# Reading a minibinder's interface with TnpV, one mutation at a time

The target is TnpV protein from Bacillota, possibly a single domain of it: MTQNLTYTRCGDYLIPDIRLSYVSDKPLGKYGRMRRVFLAENNPILLDDMILTETLFPHLWEIDETAHHRVEQIMTELLEKNPAPDKSTQQLAWVQHMSSLKAQAEEIVNAELIFC

The starting design is a 74-residue minibinder: SKVEKLIKRYEKVIKKYLKEDEEFRKLLEYYLGGVKVKSDEDLDKVIKSIEDPEEVLEIFKKVLRAWVDKKADQ

In silico complex, binder last:
Amino acid sequence: MTQNLTYTRCGDYLIPDIRLSYVSDKPLGKYGRMRRVFLAENNPILLDDMILTETLFPHLWEIDETAHHRVEQIMTELLEKNPAPDKSTQQLAWVQHMSSLKAQAEEIVNAELIFC
Amino acid sequence: SKVEKLIKRYEKVIKKYLKEDEEFRKLLEYYLGGVKVKSDEDLDKVIKSIEDPEEVLEIFKKVLRAWVDKKADQ
């Protein structure tokens, strides 16, 4: 096996395996779950093929990991252009600002990685 | 036939999970209406008893999708 697979991450190693891929110590995050729902609703034939070839969860993990990193990148860029208010003196405004930018970043990532 | 070839693909994966995971076996038995399936032979008998290959295929799709949903939510 071993390829690209479809991997379980173990430290710096990528080890392909049905069991290792599925039982990696990484739970599936929200972007991976969202991708699964999108596939089920919009491409059930592809979903079934990925289930039958045992490539679904490796794909979902890759999407989830990539989406998290991409959200962080976009958040950094958005904060540079839209600085947050002072958290210590304007805590509610800070939370609202960060939540708004997070929603914008997630909308971009959903279009780029999840809903395609 | 094409449906029969597709059932064989599903059957291979289902038989694998049946040996590996008791929770999967319970889920499969639930979708089979409570019929006990402890061996490949048991599964073969259930498939023959259904007779309609399209019904077999739908059951197999449903059980594998339900299994994946359960694992995705862990």

The site on TnpV is mostly helical. It combines hydrophobic residues, including Ile51, Leu52, Leu56 and Phe57, with the charged Arg33, Arg36, Asp48, Asp49 and Glu54. The binder faces it with helices 1 and 4.

All structures and binding effects here, however believable, are computed and not measured. Each round makes one mutation in the reference, the best binder so far.

## Round 1

What happens when the binder's Asp73, in helix 4, is mutated to Glu?

Result: Predicted binding is essentially unchanged. Asp73 only grazes the target's Arg33, and so does Glu. The longer side chain keeps the negative charge and finds no firmer contact. The starting design remains the reference.

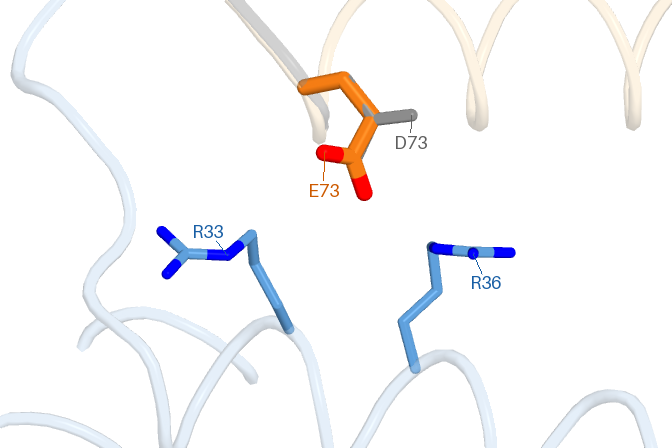
Asp73 to Glu near Arg33 and Arg36, with the old side chain gray, the new one orange and target residues blue. Each close-up shows one of several predicted models, with close polar atoms joined by dashes; the text counts only contacts that most of the models share.

## Round 2

How does the binder respond to Arg65 to Ser, also in helix 4?

Result: The modelled interaction gets weaker. Arg65 forms a salt bridge with the target's Asp48, whereas Ser makes no lasting contact with TnpV. It probably lacks both the reach and the charge for this partner, so Arg65 stays.

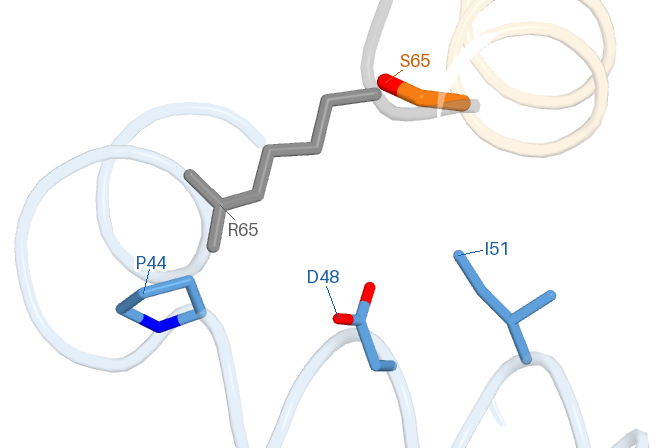
Arg65 to Ser, with the target's Pro44, Asp48 and Ile51.

## Round 3

What does Asp73 to Asn do?

Result: Predicted binding is improved, and Asn73 joins the reference. The mutation removes a negative charge while keeping nearly the same shape. Asn brushes the target's Arg33 as lightly as Asp does, so the contacts do not explain the gain.

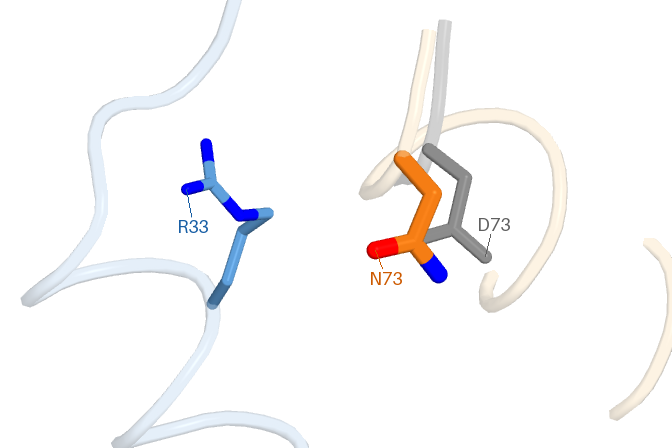
Asp73 to Asn beside the target's Arg33.

## Round 4

What follows from Asn73 to Tyr at the same position?

Result: Tyr comes out behind in the prediction. Its ring rests against the target's Arg33, a fuller contact than Asn makes, but the binder's Asp69 loses its packing against the target's Arg36. A bulky residue here may disturb the arrangement one helical turn away. Asn73 is kept.

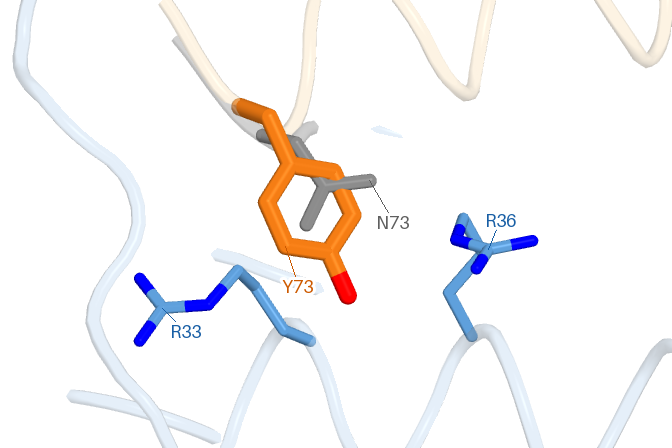
Asn73 to Tyr, with the target's Arg33 and Arg36.

## Round 5

What is the effect of Ala72 to Leu in helix 4?

Result: The prediction is about level. Ala72 touches the target's Phe57, and Leu extends that contact to Arg36 and Leu60. The binder's Tyr17 also gains a hydrogen bond to the target's Glu54, while Asp69 stops packing against Arg36. Gains and losses may cancel, and the reference keeps Ala72.

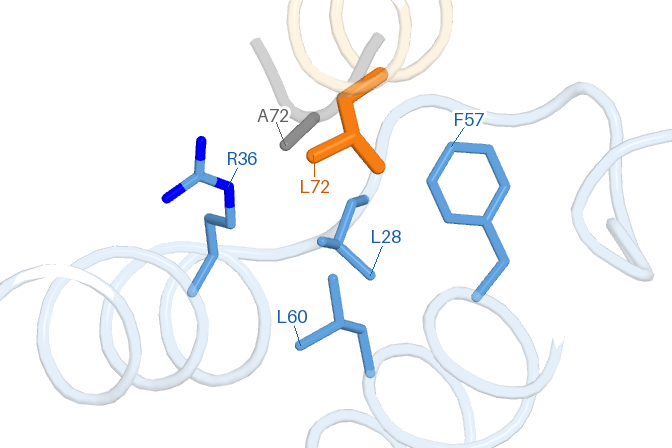
Ala72 to Leu among the target's Leu28, Arg36, Phe57 and Leu60.

## Round 6

How does Leu64 to Ile, in helix 4, fare?

Result: Predicted binding is sharply reduced. Leu64 lies against the target's Ile51, but the variant cannot be placed reliably on TnpV, so its contacts are unknown. Ile is the same size as Leu and branches closer to the backbone, which may suit the helix or the interface less well. Leu64 stays.

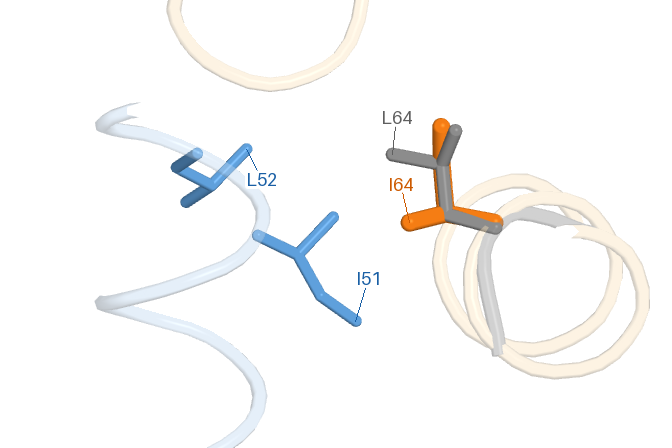
Leu64 to Ile near the target's Ile51 and Leu52, with the variant overlaid on the earlier design's pose.

## Round 7

What comes of Lys71 to Phe in helix 4?

Result: The modelled interaction weakens, and Lys71 is retained. Lys lies along the target's Phe57, and Phe keeps that contact while also reaching Val23. Elsewhere, the binder's Tyr17 gains a hydrogen bond to Glu54 and Asp69 loses its packing with Arg36. A flexible chain with a water-friendly tip may fit here better than a rigid ring.

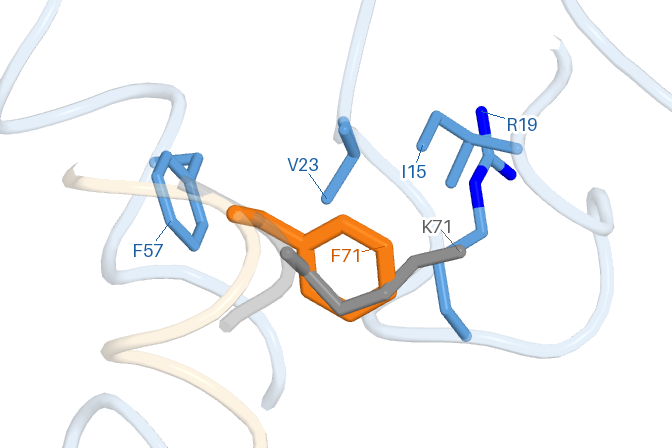
Lys71 to Phe with the target's Ile15, Arg19, Val23 and Phe57, the old binder overlaid on the new pose.

## Round 8

What does Ala72 to Phe do to the complex?

Result: It falls far behind in the prediction. Where Ala meets only the target's Phe57, the ring also meets Leu28, Arg36, Leu56 and Leu60, and the binder shifts position. Its Tyr10 now leans on Asp48 and Tyr17 hydrogen-bonds to Glu54, while Asp69 no longer packs against Arg36. The ring seems to find room only by displacing the binder. Ala72 stays.

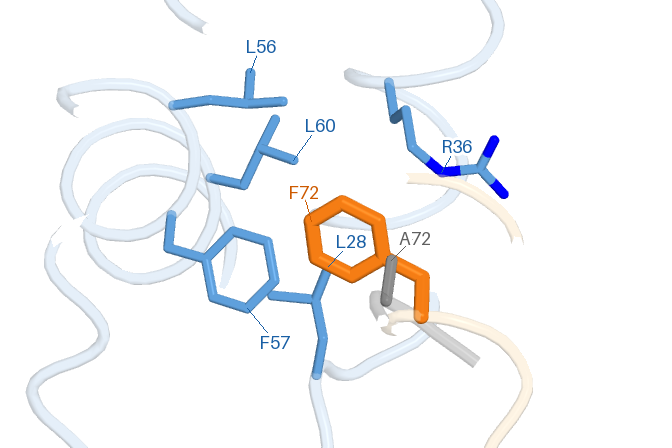
Ala72 to Phe with the target's Leu28, Arg36, Leu56, Phe57 and Leu60, the old binder overlaid on the new pose.

## Round 9

In helix 1, what happens with Tyr10 to Arg?

Result: Predicted binding is reduced. Tyr10 hydrogen-bonds to the target's Asp48 and sits against Leu52. Arg still touches Leu52 and makes a salt bridge with Asp48, which sounds like an upgrade. The flat ring may cover Leu52 better, however, and the binder's Arg65 already supplies Asp48 with a positive partner. Tyr10 is kept.

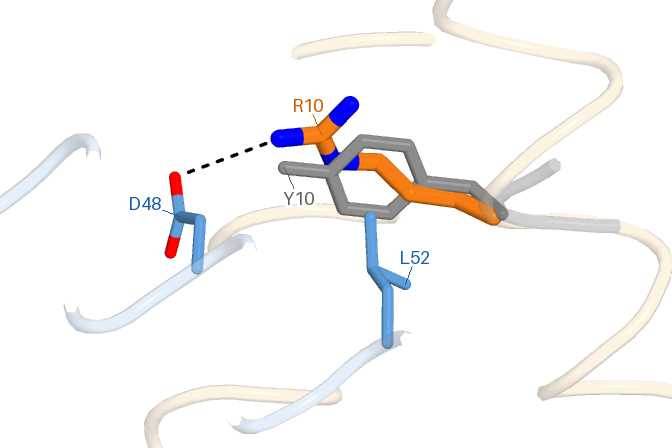
Tyr10 to Arg beside the target's Asp48 and Leu52.

## Round 10

How does Asp69 to Glu, in helix 4, compare?

Result: The modelled interaction gets stronger, and Glu69 enters the reference. Asp69 both packs and forms a salt bridge with the target's Arg36, while Glu shows only the packing in this model. The contacts alone therefore do not account for the gain. Glu's extra reach and greater preference for helices may help.

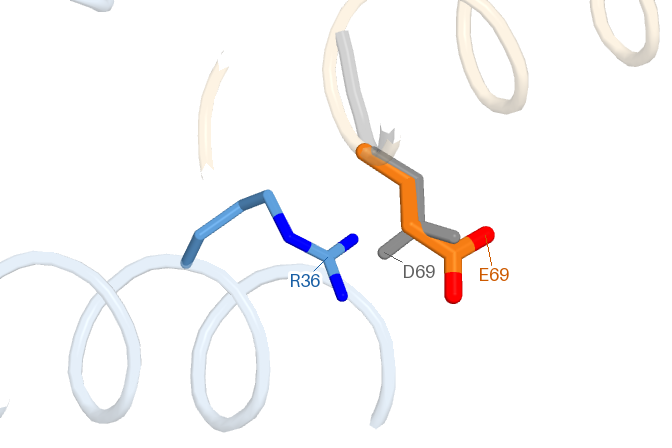
Asp69 to Glu facing the target's Arg36.

## Round 11

What is the outcome of Leu64 to Val?

Result: Val comes out behind in the prediction, so Leu64 remains. Both side chains touch the target's Ile51. Val is shorter and, like Ile, branches next to the backbone, so it may fill the space less snugly or support the helix less well.

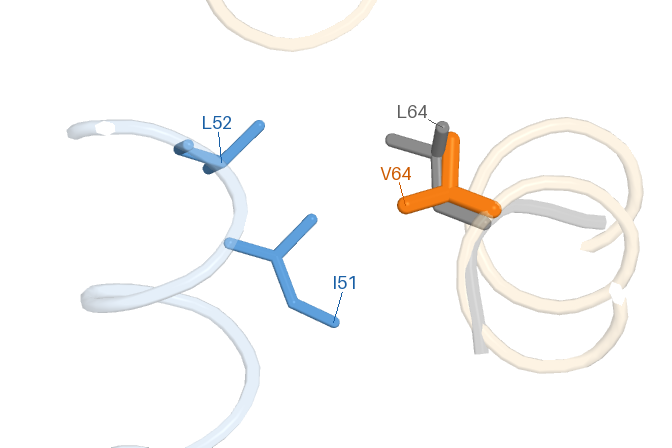
Leu64 to Val near the target's Ile51 and Leu52.

## Round 12

What does Tyr10 to Ala change?

Result: Predicted binding drops steeply. The hydrogen bond to the target's Asp48 disappears, and the contact with Leu52 dwindles to a graze. The binder's Val13 gains a contact with Glu54, and its Lys61 packs and forms a salt bridge with Asp48, but these apparently cannot replace the ring and its hydroxyl. Tyr10 stays.

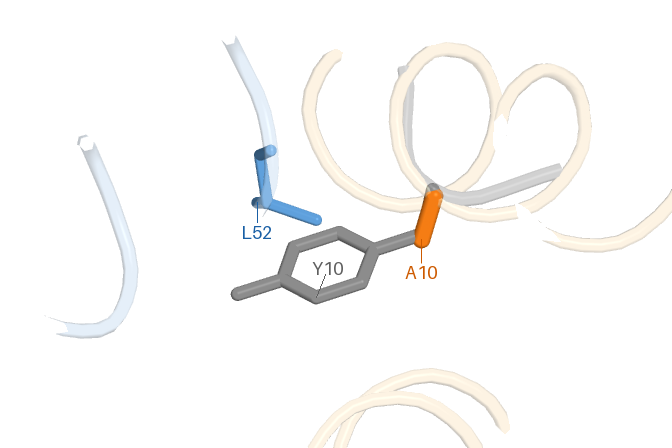
Tyr10 to Ala by the target's Leu52, with the old binder overlaid on the new pose.

## Round 13

How does the design respond to Glu69 to Met?

Result: The modelled interaction is much weaker. Glu69 rests against the target's Arg36, whereas the Met variant has no dependable placement from which to read contacts. Met offers similar length without the charge, suggesting that an acidic group matters opposite this arginine. Glu69 is kept.

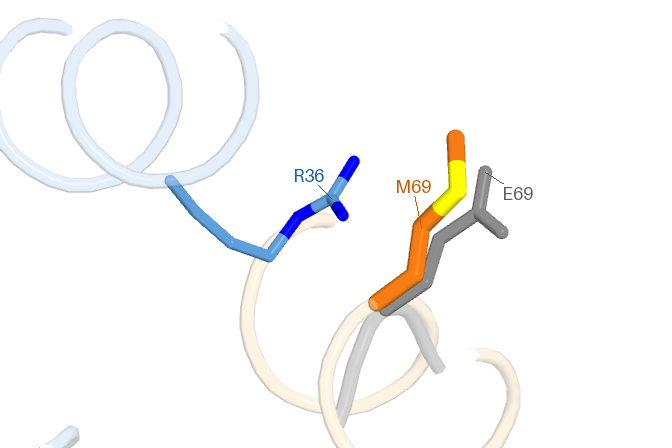
Glu69 to Met near the target's Arg36, with the variant overlaid on the earlier design's pose.

## Round 14

What follows from Lys16 to Phe in helix 1?

Result: The variant lands far behind in the prediction. The Lys16 salt bridge to the target's Glu54 is gone, Phe meets the target's Leu20 instead, and the binder moves. Helix 1 also loses the Arg9 salt bridge to Asp49, the Tyr10 hydrogen bond to Asp48 and the Val13 contact with Leu52. Lys16, which stays, may help hold the whole helix in register.

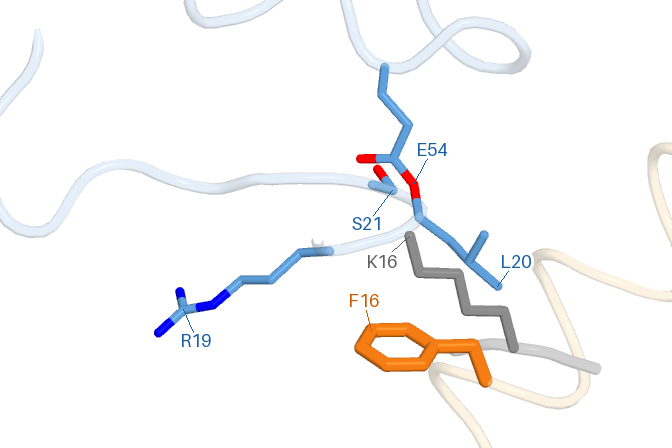
Lys16 to Phe with the target's Arg19, Leu20, Ser21 and Glu54.

## Round 15

What is the effect of Ala72 to Gln?

Result: Predicted binding is greatly reduced. Gln keeps Ala's contact with the target's Phe57, also touches Leu28, Arg33 and Arg36, and hydrogen-bonds to Arg36. Since the similarly sized Leu is tolerated, the cost may lie in putting a polar amide into a partly hydrophobic space. Ala72 remains.

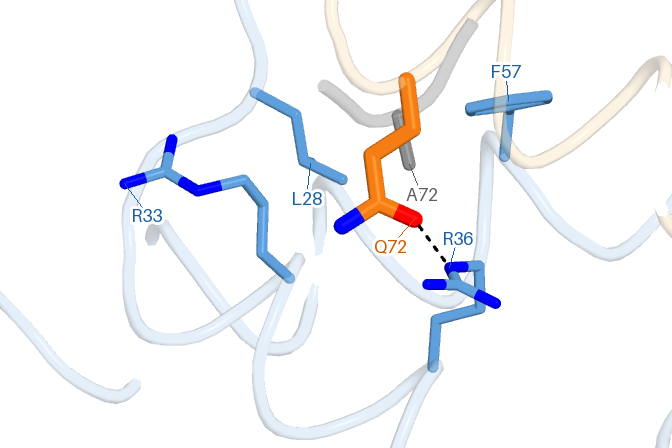
Ala72 to Gln among the target's Leu28, Arg33, Arg36 and Phe57.

## Round 16

How does Leu64 to Ile fare now that the reference carries Glu69?

Result: Again the modelled interaction is far weaker. This time Ile can be seen touching the target's Ile51, as Leu does, but the binder shifts and its Tyr10 gains packing against Asp48. Together with the Val result, this suggests that branching beside the backbone fits poorly here. Leu64 stays.

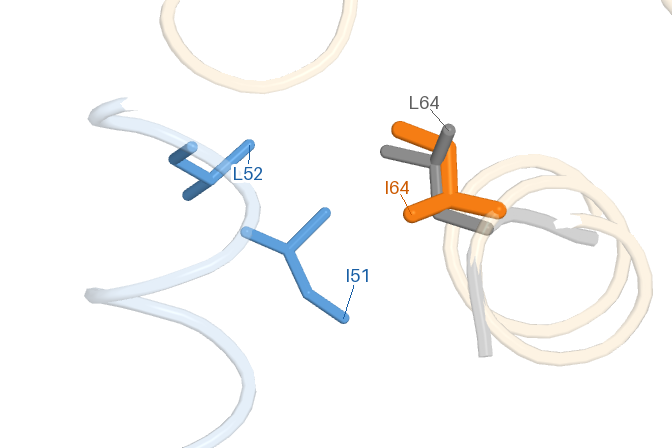
Leu64 to Ile with the target's Ile51 and Leu52.

## Round 17

What happens with the binder's Glu55 to Lys, in helix 4?

Result: Lys comes out ahead in the prediction and is carried into the reference. Neither residue makes a lasting contact with TnpV, so the interface offers no direct explanation. The charge reversal might act within the binder, or at long range on the site's acidic residues.

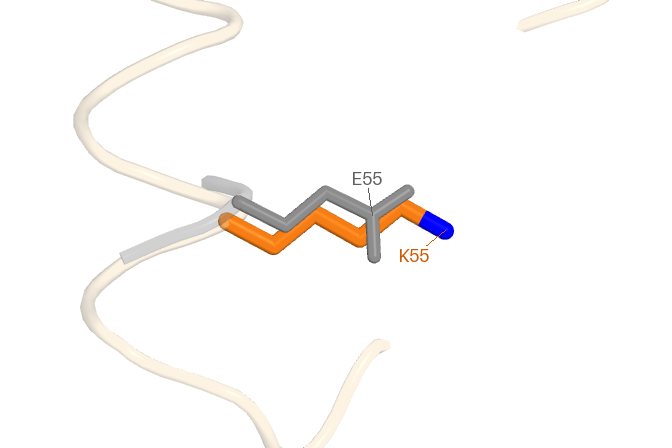
Glu55 to Lys, with no target residue close enough to be drawn.

## Round 18

What does Arg65 to Ile do?

Result: Predicted binding is heavily reduced, and Arg65 is retained. Ile cannot form Arg's salt bridge with the target's Asp48, and the variant's position on TnpV is too uncertain to interpret. As with Ser, the missing charge is a likely cause, perhaps compounded by a branched hydrophobic group facing an acid.

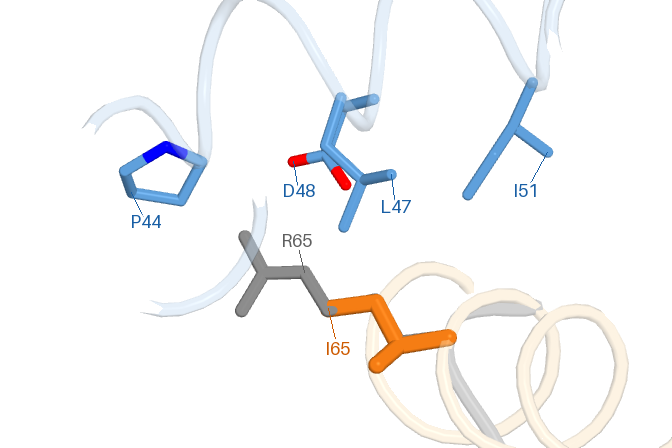
Arg65 to Ile with the target's Pro44, Leu47, Asp48 and Ile51, the variant overlaid on the earlier design's pose.

## The final design

The best design overall comes from round 17: SKVEKLIKRYEKVIKKYLKEDEEFRKLLEYYLGGVKVKSDEDLDKVIKSIEDPEKVLEIFKKVLRAWVEKKANQ

It carries Asp73 to Asn, Asp69 to Glu and Glu55 to Lys, and comes out far ahead of the start in the prediction. Its interface is confidently modelled and keeps the original pairings, with Glu69 here both packing and forming a salt bridge with the target's Arg36.

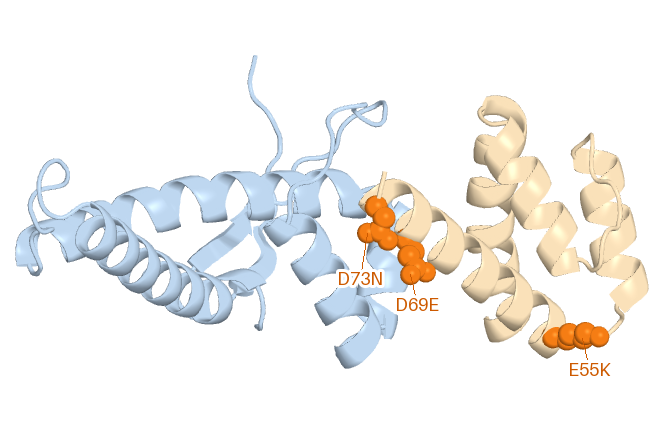
The final complex, with TnpV pale blue, the binder pale orange and side chains that differ from the start as orange spheres.

## What TnpV wants from a binder

The predictions favor a closely fitted hydrophobic center. The binder's Leu64 meets the target's Ile51, and Tyr10 covers Leu52 while hydrogen-bonding to Asp48. Val13 adds to the Leu52 contact and Val68 spans Ile51, Leu56 and Phe57, though neither is tested by mutation. Against the target's Phe57, the favored residues are flexible Lys at binder position 71 and Ala at 72, where Leu is also tolerated.

Around that center, the models favor complementary charges: the binder's Arg65 for Asp48, Lys16 for Glu54 and Glu69 for Arg36, with the untested Arg9 pairing with Asp49. They also prefer Asn at 73 and Lys at 55, for reasons the contacts leave open.

The predictions argue against uncharged replacements at 16, 65 and 69, Ile or Val at 64, loss of the Tyr10 ring, aromatic rings at 71 to 73, and Gln at 72. At this site, a side chain that touches more of the target often leaves predicted binding no better, or worse.